# Nanobody mutants against a STAS/SEC14 domain-containing protein

The target is a STAS/SEC14 domain-containing protein from Bacteroidota.

Target sequence: MKVSHTWIENNIMIEVQGKLDLKVLLEANAFMLTSPKFDLMSYQIFNFLEVESLDISHNEIKVFSMLQKGTMRWNNSVKIAMVAINPQIINGFGFYFSEMRLAGLECELFGNIDEALHWCTG

Starting nanobody (both chains are numbered sequentially): EVQLVESGGGLVQTGGSLRLSCTASGSNSNFVSMGWYRQVPGTQYELVAGIFRARRIGYEDSVKGRFTISRDNAKNTLYLQMNSLKPEDTGMYYCAGVDAETGYYSWGQGTQVTVSS

The predicted pose of the binder on its target:
């Protein structure tokens, strides 16, 4: 499992290879929160194209969704883009997408990075 | 690793008050973000009140003017004073935070608040 965090000005791209679990998601969220760049952030991109397996239970997705909604209280203008093509990854995040949209956050799925960046910056 | 322990929940009548406490056990922690979350039966989780970077305090609209969040750094304790409680405030209340130095999330097991008619 490999995780990278790349700043693009005040915005972030998070890239995951291999197994995606709750720990990876929580660490990415905390990394954003602890940076002063979060106050000026307008988008975040989760690149899951190289995720091979999803090791996150339904209850764990609920916990992550709860904590993410709390995080976005402090900057609710952030666009959230997920990049994935594996149906197991996409379906595993269905609850998360529903929760973020109900909370009034812009959250979208893309099949490639270029479309995600275009949406985030357009 | 920091553990958060909630206390102060219980049964109270409509119009009553409760004070929730969330104590960090372990080393002295400096949280960049701390907050109270709740799950009201049949609904999703929501942030009730939070403190971000010691300066920003935010409340869910439905609790504004009734709930007050505060922090005692000497005791590593986060408080939620809940006044004018309503039956719709019934739920499990959780404390969660992000440690500024480690970047780890911590959250507790929750404390039940039940408001009777």
């Amino acid at each position: 499992m490999k995780v990278s965090h790349t700043w693009i000005e005040n915005n972030i791209m998070i890239e995951v290879q291999g197994k995606l679990d709750l720990k990876v998601l929580l660490e990415a969220n905390a990394f954003m929160l602890t940076s002063p760049k979060f106050d000026l952030m307008s988008y975040q991109i989760f690149n899951f194209l190289e995720v091979e397996s999803l090791d996150i239970s339904h209850n764990e997705i609920k916990v992550f969704s709860m904590l993410q909604k709390g995080t976005m209280r402090w900057n609710n203008s952030v666009k959230i883009a997920m990049v994935a093509i594996n149906p197991q990854i996409i379906n595993g995040f269905g609850f998360y997408f529903s929760e973020m949209r109900l909370a009034g956050l812009e959250c979208e799925l893309f099949g490639n990075i270029d479309e995600a960046l275009h949406w985030c910056t357009g | 690793e920091v553990q958060l322990v909630e206390s102060g929940g219980g049964l109270v009548q409509t119009g009553g008050s409760l004070r929730l406490s969330c104590t960090a056990s372990g080393s002295n922690s400096n949280f960049v973000s701390m907050g109270w979350y709740r799950q009201v039966p049949g609904t999703q989780y929501e942030l009730v009140a939070g403190i971000f970077r010691a300066r920003r305090i935010g409340y869910e609209d439905s609790v504004k003017g009734r709930f007050t969040i505060s922090r005692d750094n000497a005791k590593n304790t986060l408080y939620l004073q809940m006044n004018s409680l309503k039956p719709e405030d019934t739920g499990m209340y959780y404390c969660a935070g992000v440690d500024a130095e480690t970047g780890y999330y911590s959250w507790g097991q929750g404390t039940q608040v039940t408001v009777s008619s």

All structures and binding changes here are computed predictions, not measurements.

## Mutant 1: I51→W and G58→E

I51→W plus G58→E vs. the starting design: predicted to be much weaker. Both original CDR2 residues only graze the target, I51 at W74 and G58 at R73 and W74. The mutant cannot be placed reliably, so contacts don't explain the loss. We keep the starting design.

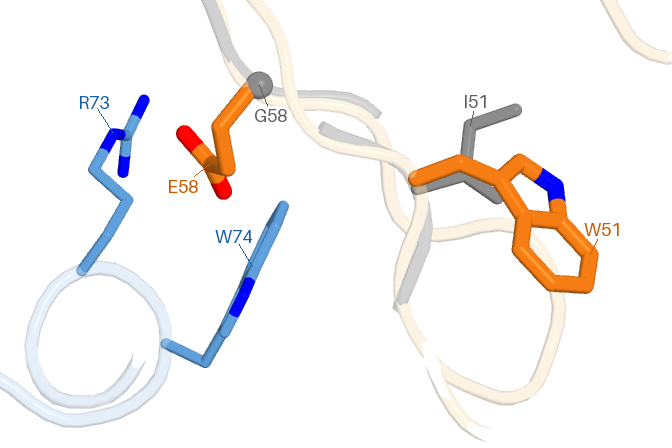
I51→W and G58→E near target R73 and W74, with the mutant laid onto the earlier design's pose (old side chains gray, new ones orange, target residues blue). These views use one predicted model apiece and draw its polar contacts as dashes; the discussion ignores those that don't recur across predictions.

## Mutant 2: Y59→D and G103→Q

With Y59→D and G103→Q, the binder is expected to bind less avidly. Y59 in CDR2 originally brushes target R73, and G103 in CDR3 brushes target A30 and T34. An aspartate near an arginine sounds attractive, but there is no trustworthy pose to show whether they pair. Neither replacement stays.

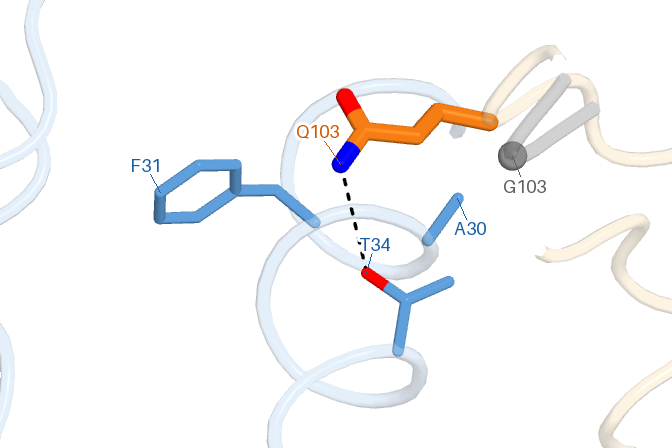
G103→Q with target A30, F31 and T34.

## Mutant 3: Y59→D and Y105→M

In the Y59→D, Y105→M mutant, the binder's predicted hold is far weaker. Y105 in CDR3 normally rests against target L26, N29, A30 and L67, and hydrogen-bonds to N29 and T71. The mutant's pose is uncertain. Methionine lacks both ring and hydroxyl, a plausible cost, though Y59→D may share the blame.

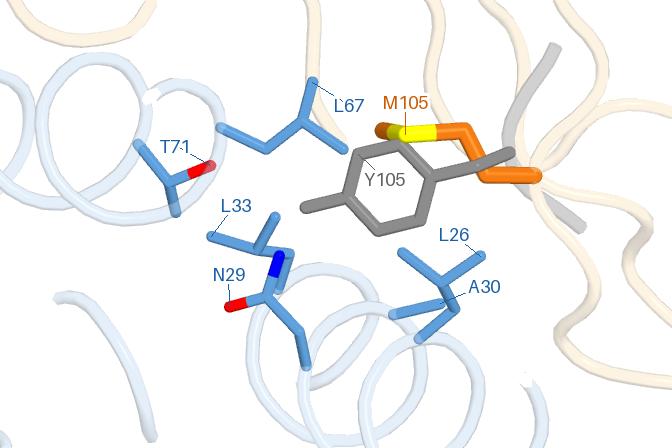
Y105→M with target L26, N29, A30, L33, L67 and T71.

## Mutant 4: Y59→W and Y105→H

After Y59→W and Y105→H, the modelled binder holds on more loosely than the best design so far, still the original. W59 gains a backbone hydrogen bond to target R73. H105 keeps tyrosine's packing partners and the bond to target N29, but loses the bond to T71. Its smaller, more polar ring may suit the target's leucines less well, though neither replacement is tested alone.

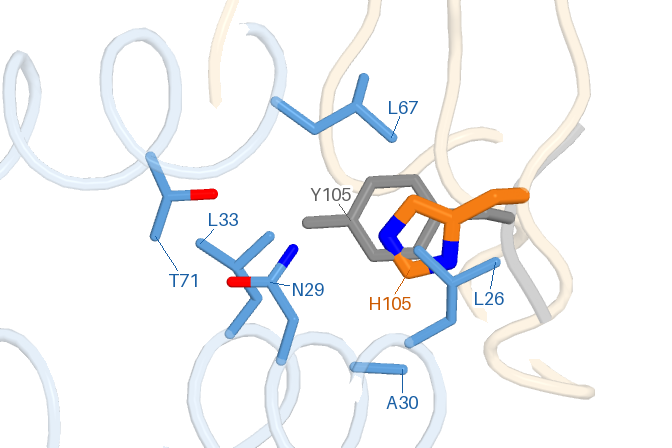
Y105→H with target L26, N29, A30, L33, L67 and T71.

## Mutant 5: F52→V and G58→K

F52→V plus G58→K vs. the best design so far: much weaker in the prediction. F52 in CDR2 normally lies against target L33 and W74. Valine may be too short for that job, and lysine adds positive charge near target R73. Without a dependable pose, both explanations are guesses. The pair is dropped.

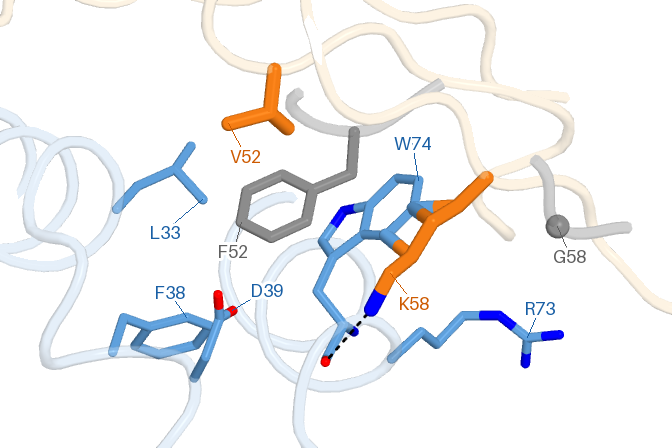
F52→V and G58→K with target L33, F38, D39, R73 and W74.

## Mutant 6: I51→F and G103→T

With I51→F and G103→T, the binder is predicted to bind about as before. F51 skims target W74 just as isoleucine does. T103 now leans on target T34, and binder F52 picks up target F38. These extra contacts bring no clear gain, so the starting design stands.

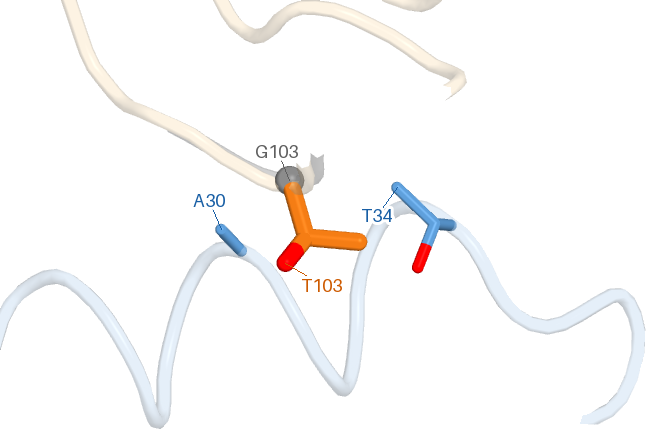
G103→T with target A30 and T34.

## Mutant 7: G50→D and Y105→W

In the G50→D, Y105→W mutant, the computed hold on the target is far stronger. G50 in CDR2 hardly reaches target W74, whereas D50 forms a salt bridge with target R73. W105 keeps target L26, L67 and the hydrogen bond to N29, while giving up the T71 bond and the packing against N29 and A30.

The surrounding contacts shift too. Binder V32, Y45 and W107 gain target T34, V63 and L67, respectively, while binder Q44, Y45 and L47 lose E99, K69 and G70. The new charge pair and broader ring could both help, but their shares can't be separated. This becomes the best design so far.

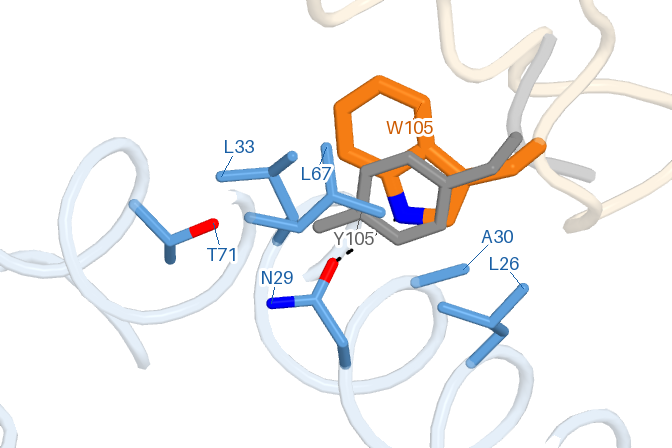
Y105→W with target L26, N29, A30, L33, L67 and T71.

## Mutant 8: D50→V and F52→L

After D50→V and F52→L, the binder is predicted to hold on far more loosely than the best design so far. Valine cannot replace D50's salt bridge to target R73, and leucine removes the ring lying against target L33, F38 and W74. Either loss could matter, but no convincing pose emerges. D50 and F52 stay.

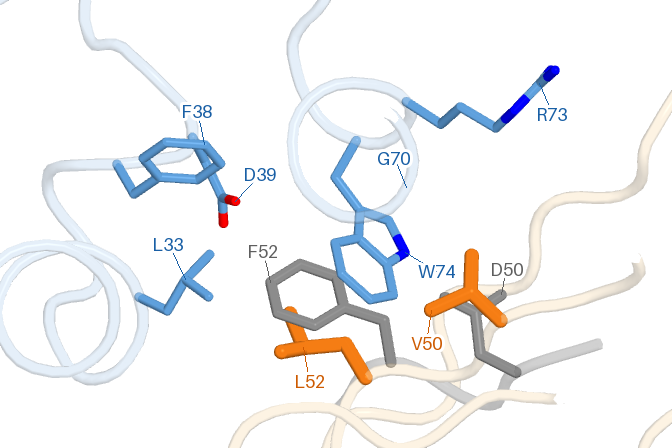
D50→V and F52→L with target L33, F38, D39, G70, R73 and W74.

## Mutant 9: F52→T and Y59→Q

F52→T plus Y59→Q vs. the best design so far: predicted to be far weaker. Y59 has only a marginal contact with target R73, so my suspicion falls on putting a small polar residue where F52 meets target L33, F38 and W74. The mutant's placement is too uncertain to check this, and it is discarded.

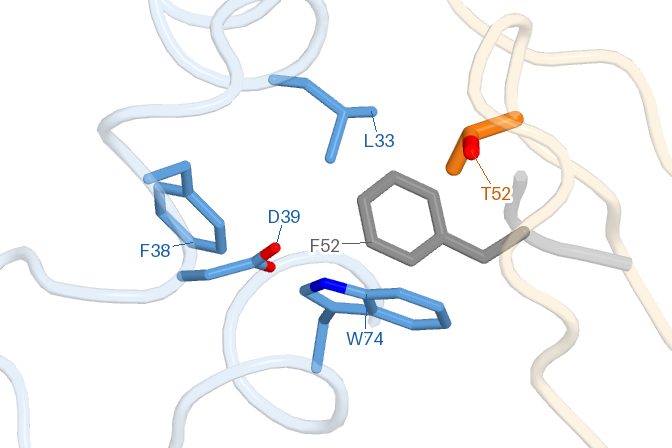
F52→T with target L33, F38, D39 and W74.

## Mutant 10: G103→V

With G103→V, the binder is expected to bind more avidly. Glycine scarcely touches target A30, while valine settles against A30, F31 and T34 on the same helix. Binder Y104 loses target E27, but this single replacement still comes out ahead, probably by covering a largely nonpolar patch. V103 is carried forward.

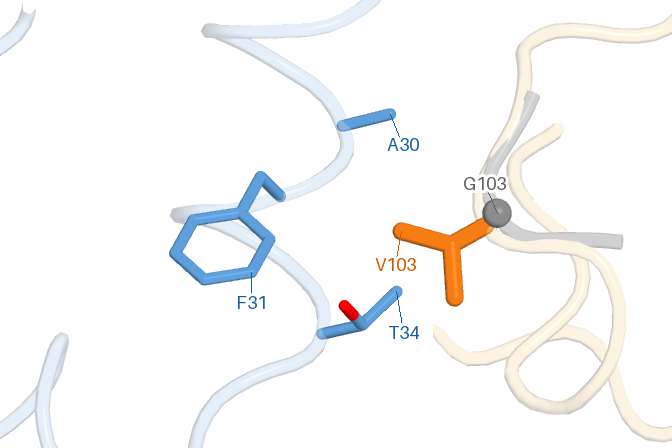
G103→V with target A30, F31 and T34.

## Mutant 11: R56→Y and V103→N

In the R56→Y, V103→N mutant, the predicted hold is weaker. In CDR2, Y56 still contacts target W74 but cannot make arginine's salt bridge to D39. N103 touches and hydrogen-bonds to target T34, yet abandons A30 and F31. Binder R53 also loses its bond to the target's L33 backbone. The new hydrogen bond apparently doesn't repay these losses, so R56 and V103 stay.

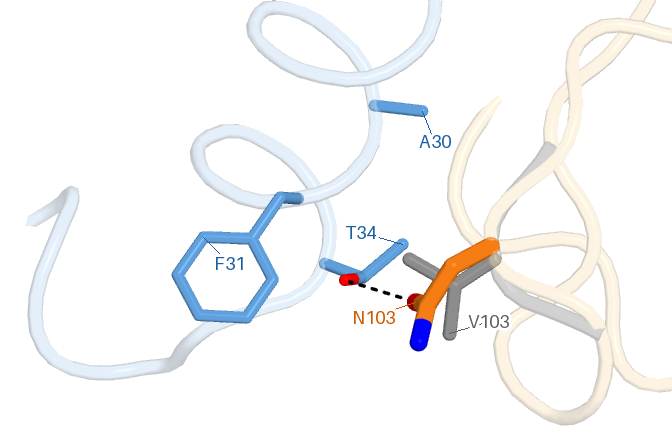
V103→N with target A30, F31 and T34.

## Mutant 12: F52→Y and Y104→S

After F52→Y and Y104→S, the modelled binder holds on more tightly than the best design so far. Y52 keeps a ring against target L33 and W74 and adds a hydrogen bond to the L33 backbone. Binder R53 trades its salt bridge with target D39 for a bond to the T34 backbone. In CDR3, S104 grazes target A30 much as tyrosine does. The contacts point toward Y52, but the replacements are not tested separately. Both are kept.

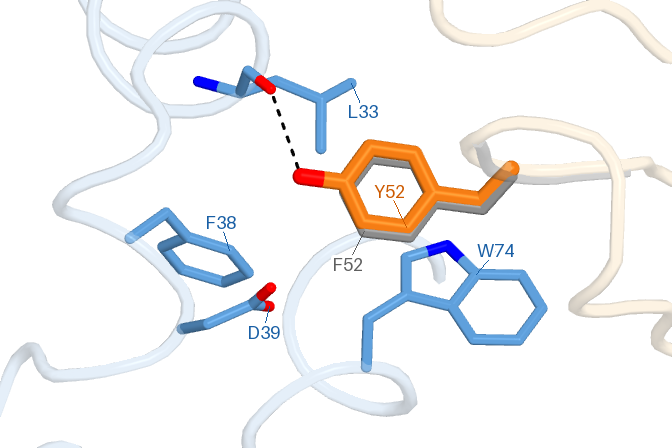
F52→Y with target L33, F38, D39 and W74.

## Mutant 13: D50→F and W105→M

D50→F plus W105→M vs. the best design so far: much weaker as computed. F50 lies against target R73 and W74, but the salt bridge is gone. M105 retains target L67 and loses L26 and N29. Binder Y52 and R53 lose their bonds to the target's L33 and T34 backbone, respectively, and binder Q44 loses K62, though L47 regains G70. Nonpolar contact alone seems a poor substitute, and the pair is dropped.

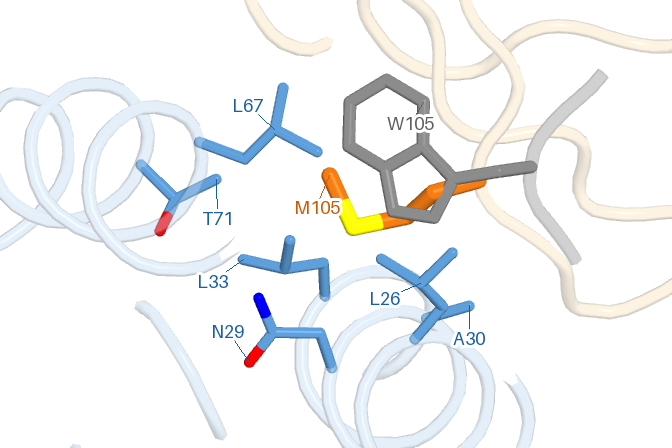
W105→M with target L26, N29, A30, L33, L67 and T71.

## Mutant 14: W105→N

With W105→N, the binder is predicted to bind far less avidly. Asparagine finds a hydrogen bond to the target's L26 backbone, but loses tryptophan's packing against L26 and L67 and its bond to N29. This lone replacement shows that position 105 matters, most likely because a large ring covers those leucines. W105 stays.

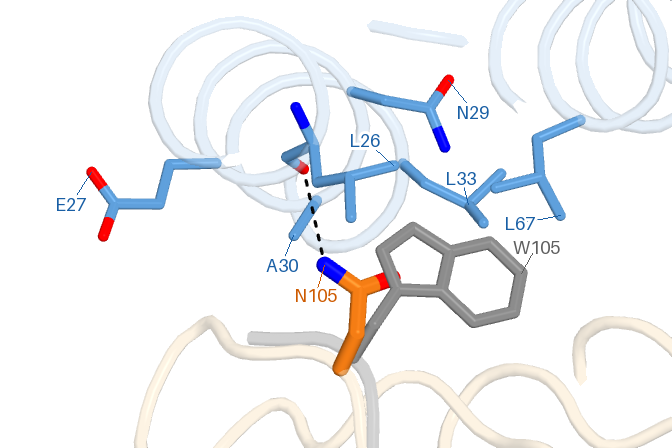
W105→N with target L26, E27, N29, A30, L33 and L67.

## Mutant 15: A100→S

In the A100→S mutant, the predicted hold is essentially unchanged. Alanine and serine at this CDR3 position both just skim target T34, and the added hydroxyl finds no partner on the target. A100 is retained.

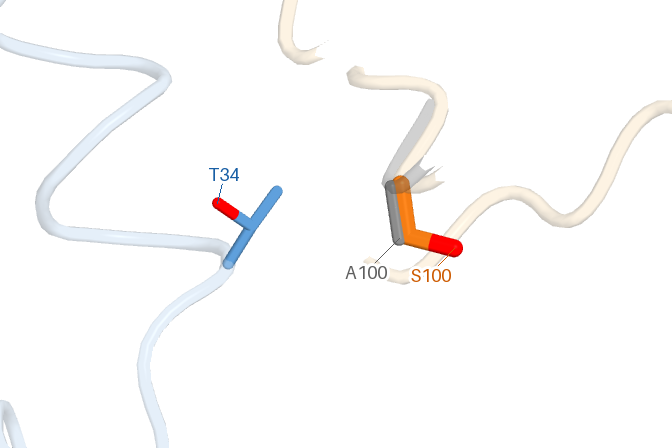
A100→S with target T34.

## Mutant 16: A100→Y

After A100→Y, the binder is expected to hold on about as tightly as the best design so far. Tyrosine makes fuller contact with target T34 and binder V32 gains target L33, while binder D50 loses target W74. Position 100 seems to be a tolerant edge site where bulk adds little, and it remains alanine.

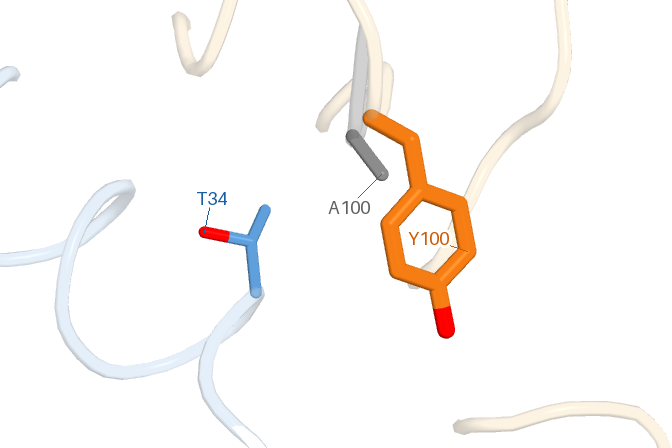
A100→Y with target T34.

## Mutant 17: R56→Q and W105→Y

R56→Q plus W105→Y vs. the best design so far: predicted to be weaker. Q56 keeps target W74 but loses the salt bridge to D39. Binder Y52 and R53 engage D39 instead, giving up their respective bonds to the target's L33 and T34 backbone. Y105 touches target L26, N29, A30 and L67 and bonds to N29, so it has more partners than tryptophan without rescuing the mutant. Either replacement could be responsible, and neither is kept.

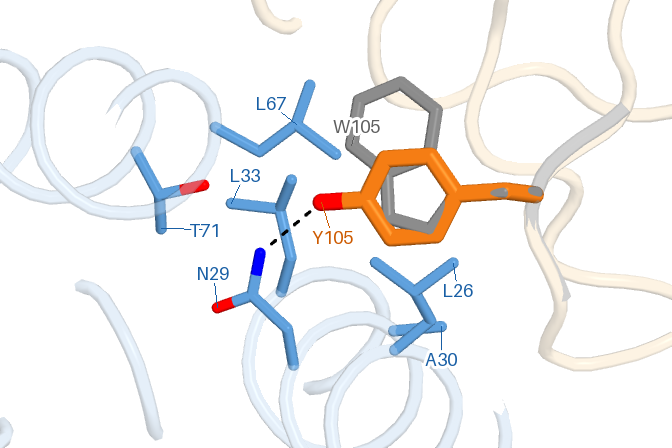
W105→Y with target L26, N29, A30, L33, L67 and T71.

## Mutant 18: R53→Y and W105→Y

With R53→Y and W105→Y, the modelled binder binds far less avidly. R53 in CDR2 normally hydrogen-bonds to the backbone of target L33, T34 and S35, where a helix runs into a loop. The mutant adopts a different pose, with Y53 against target N29, A30 and L33, and Y105 moved over to V63 and M66. Other designs accommodate Y105 without this shift, suggesting that R53 helps anchor the orientation. Both replacements are rejected.

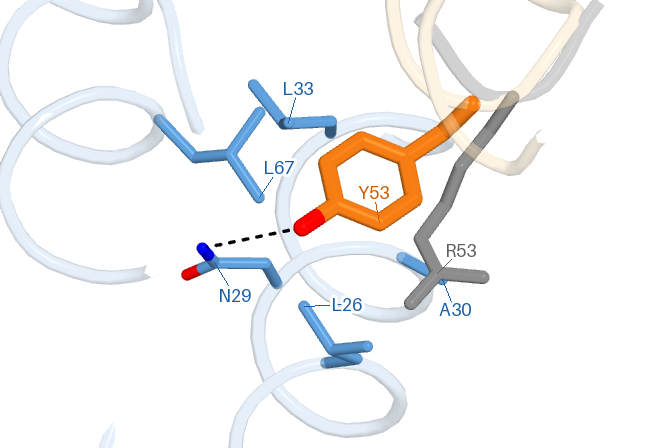
R53→Y with target L26, N29, A30, L33 and L67, with the old binder laid onto the new pose.

## What this target wants from a binder

The overall best is mutant 12, carrying G50→D, F52→Y, G103→V, Y104→S and Y105→W. Its interface is confidently modelled, and it is predicted to bind far more strongly than the starting nanobody.

Final sequence: EVQLVESGGGLVQTGGSLRLSCTASGSNSNFVSMGWYRQVPGTQYELVADIYRARRIGYEDSVKGRFTISRDNAKNTLYLQMNSLKPEDTGMYYCAGVDAETVSWSWGQGTQVTVSS

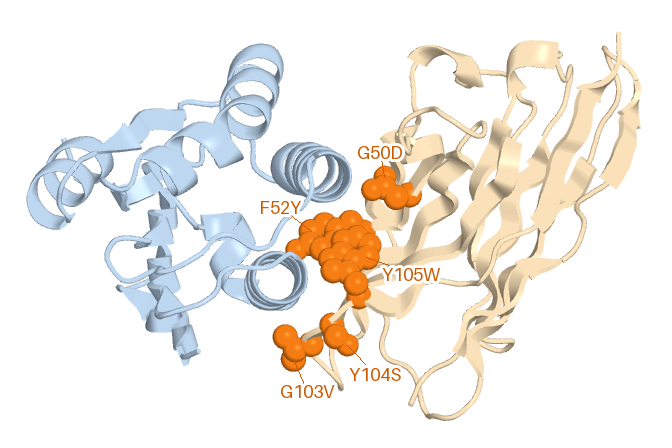
The whole final complex, with the target pale blue, the binder pale orange and side chains that differ from the start as orange spheres.

In CDR3, the predictions favor tryptophan at 105, covering target L26 and L67 while bonding to N29, and a compact nonpolar valine at 103 against target A30 and F31. These positions have the clearest support, since each is changed on its own. Position 100 accepts small and large side chains alike.

In CDR2, they favor an acid at 50 for target R73, an aromatic ring at 52 for target L33 and W74, arginine at 53 for the target's L33–S35 backbone, and arginine at 56 for target D39. Tyrosine at 52 also offers a hydrogen bond. All of these preferences are inferred from paired replacements. Binder V32, Y37, Q44, Y45, V98 and W107 complete the interface but are never varied.

The predictions argue against small or nonaromatic side chains at 52 and 105, removing the charges at 50, 53 or 56, and trading nonpolar coverage for an isolated hydrogen bond.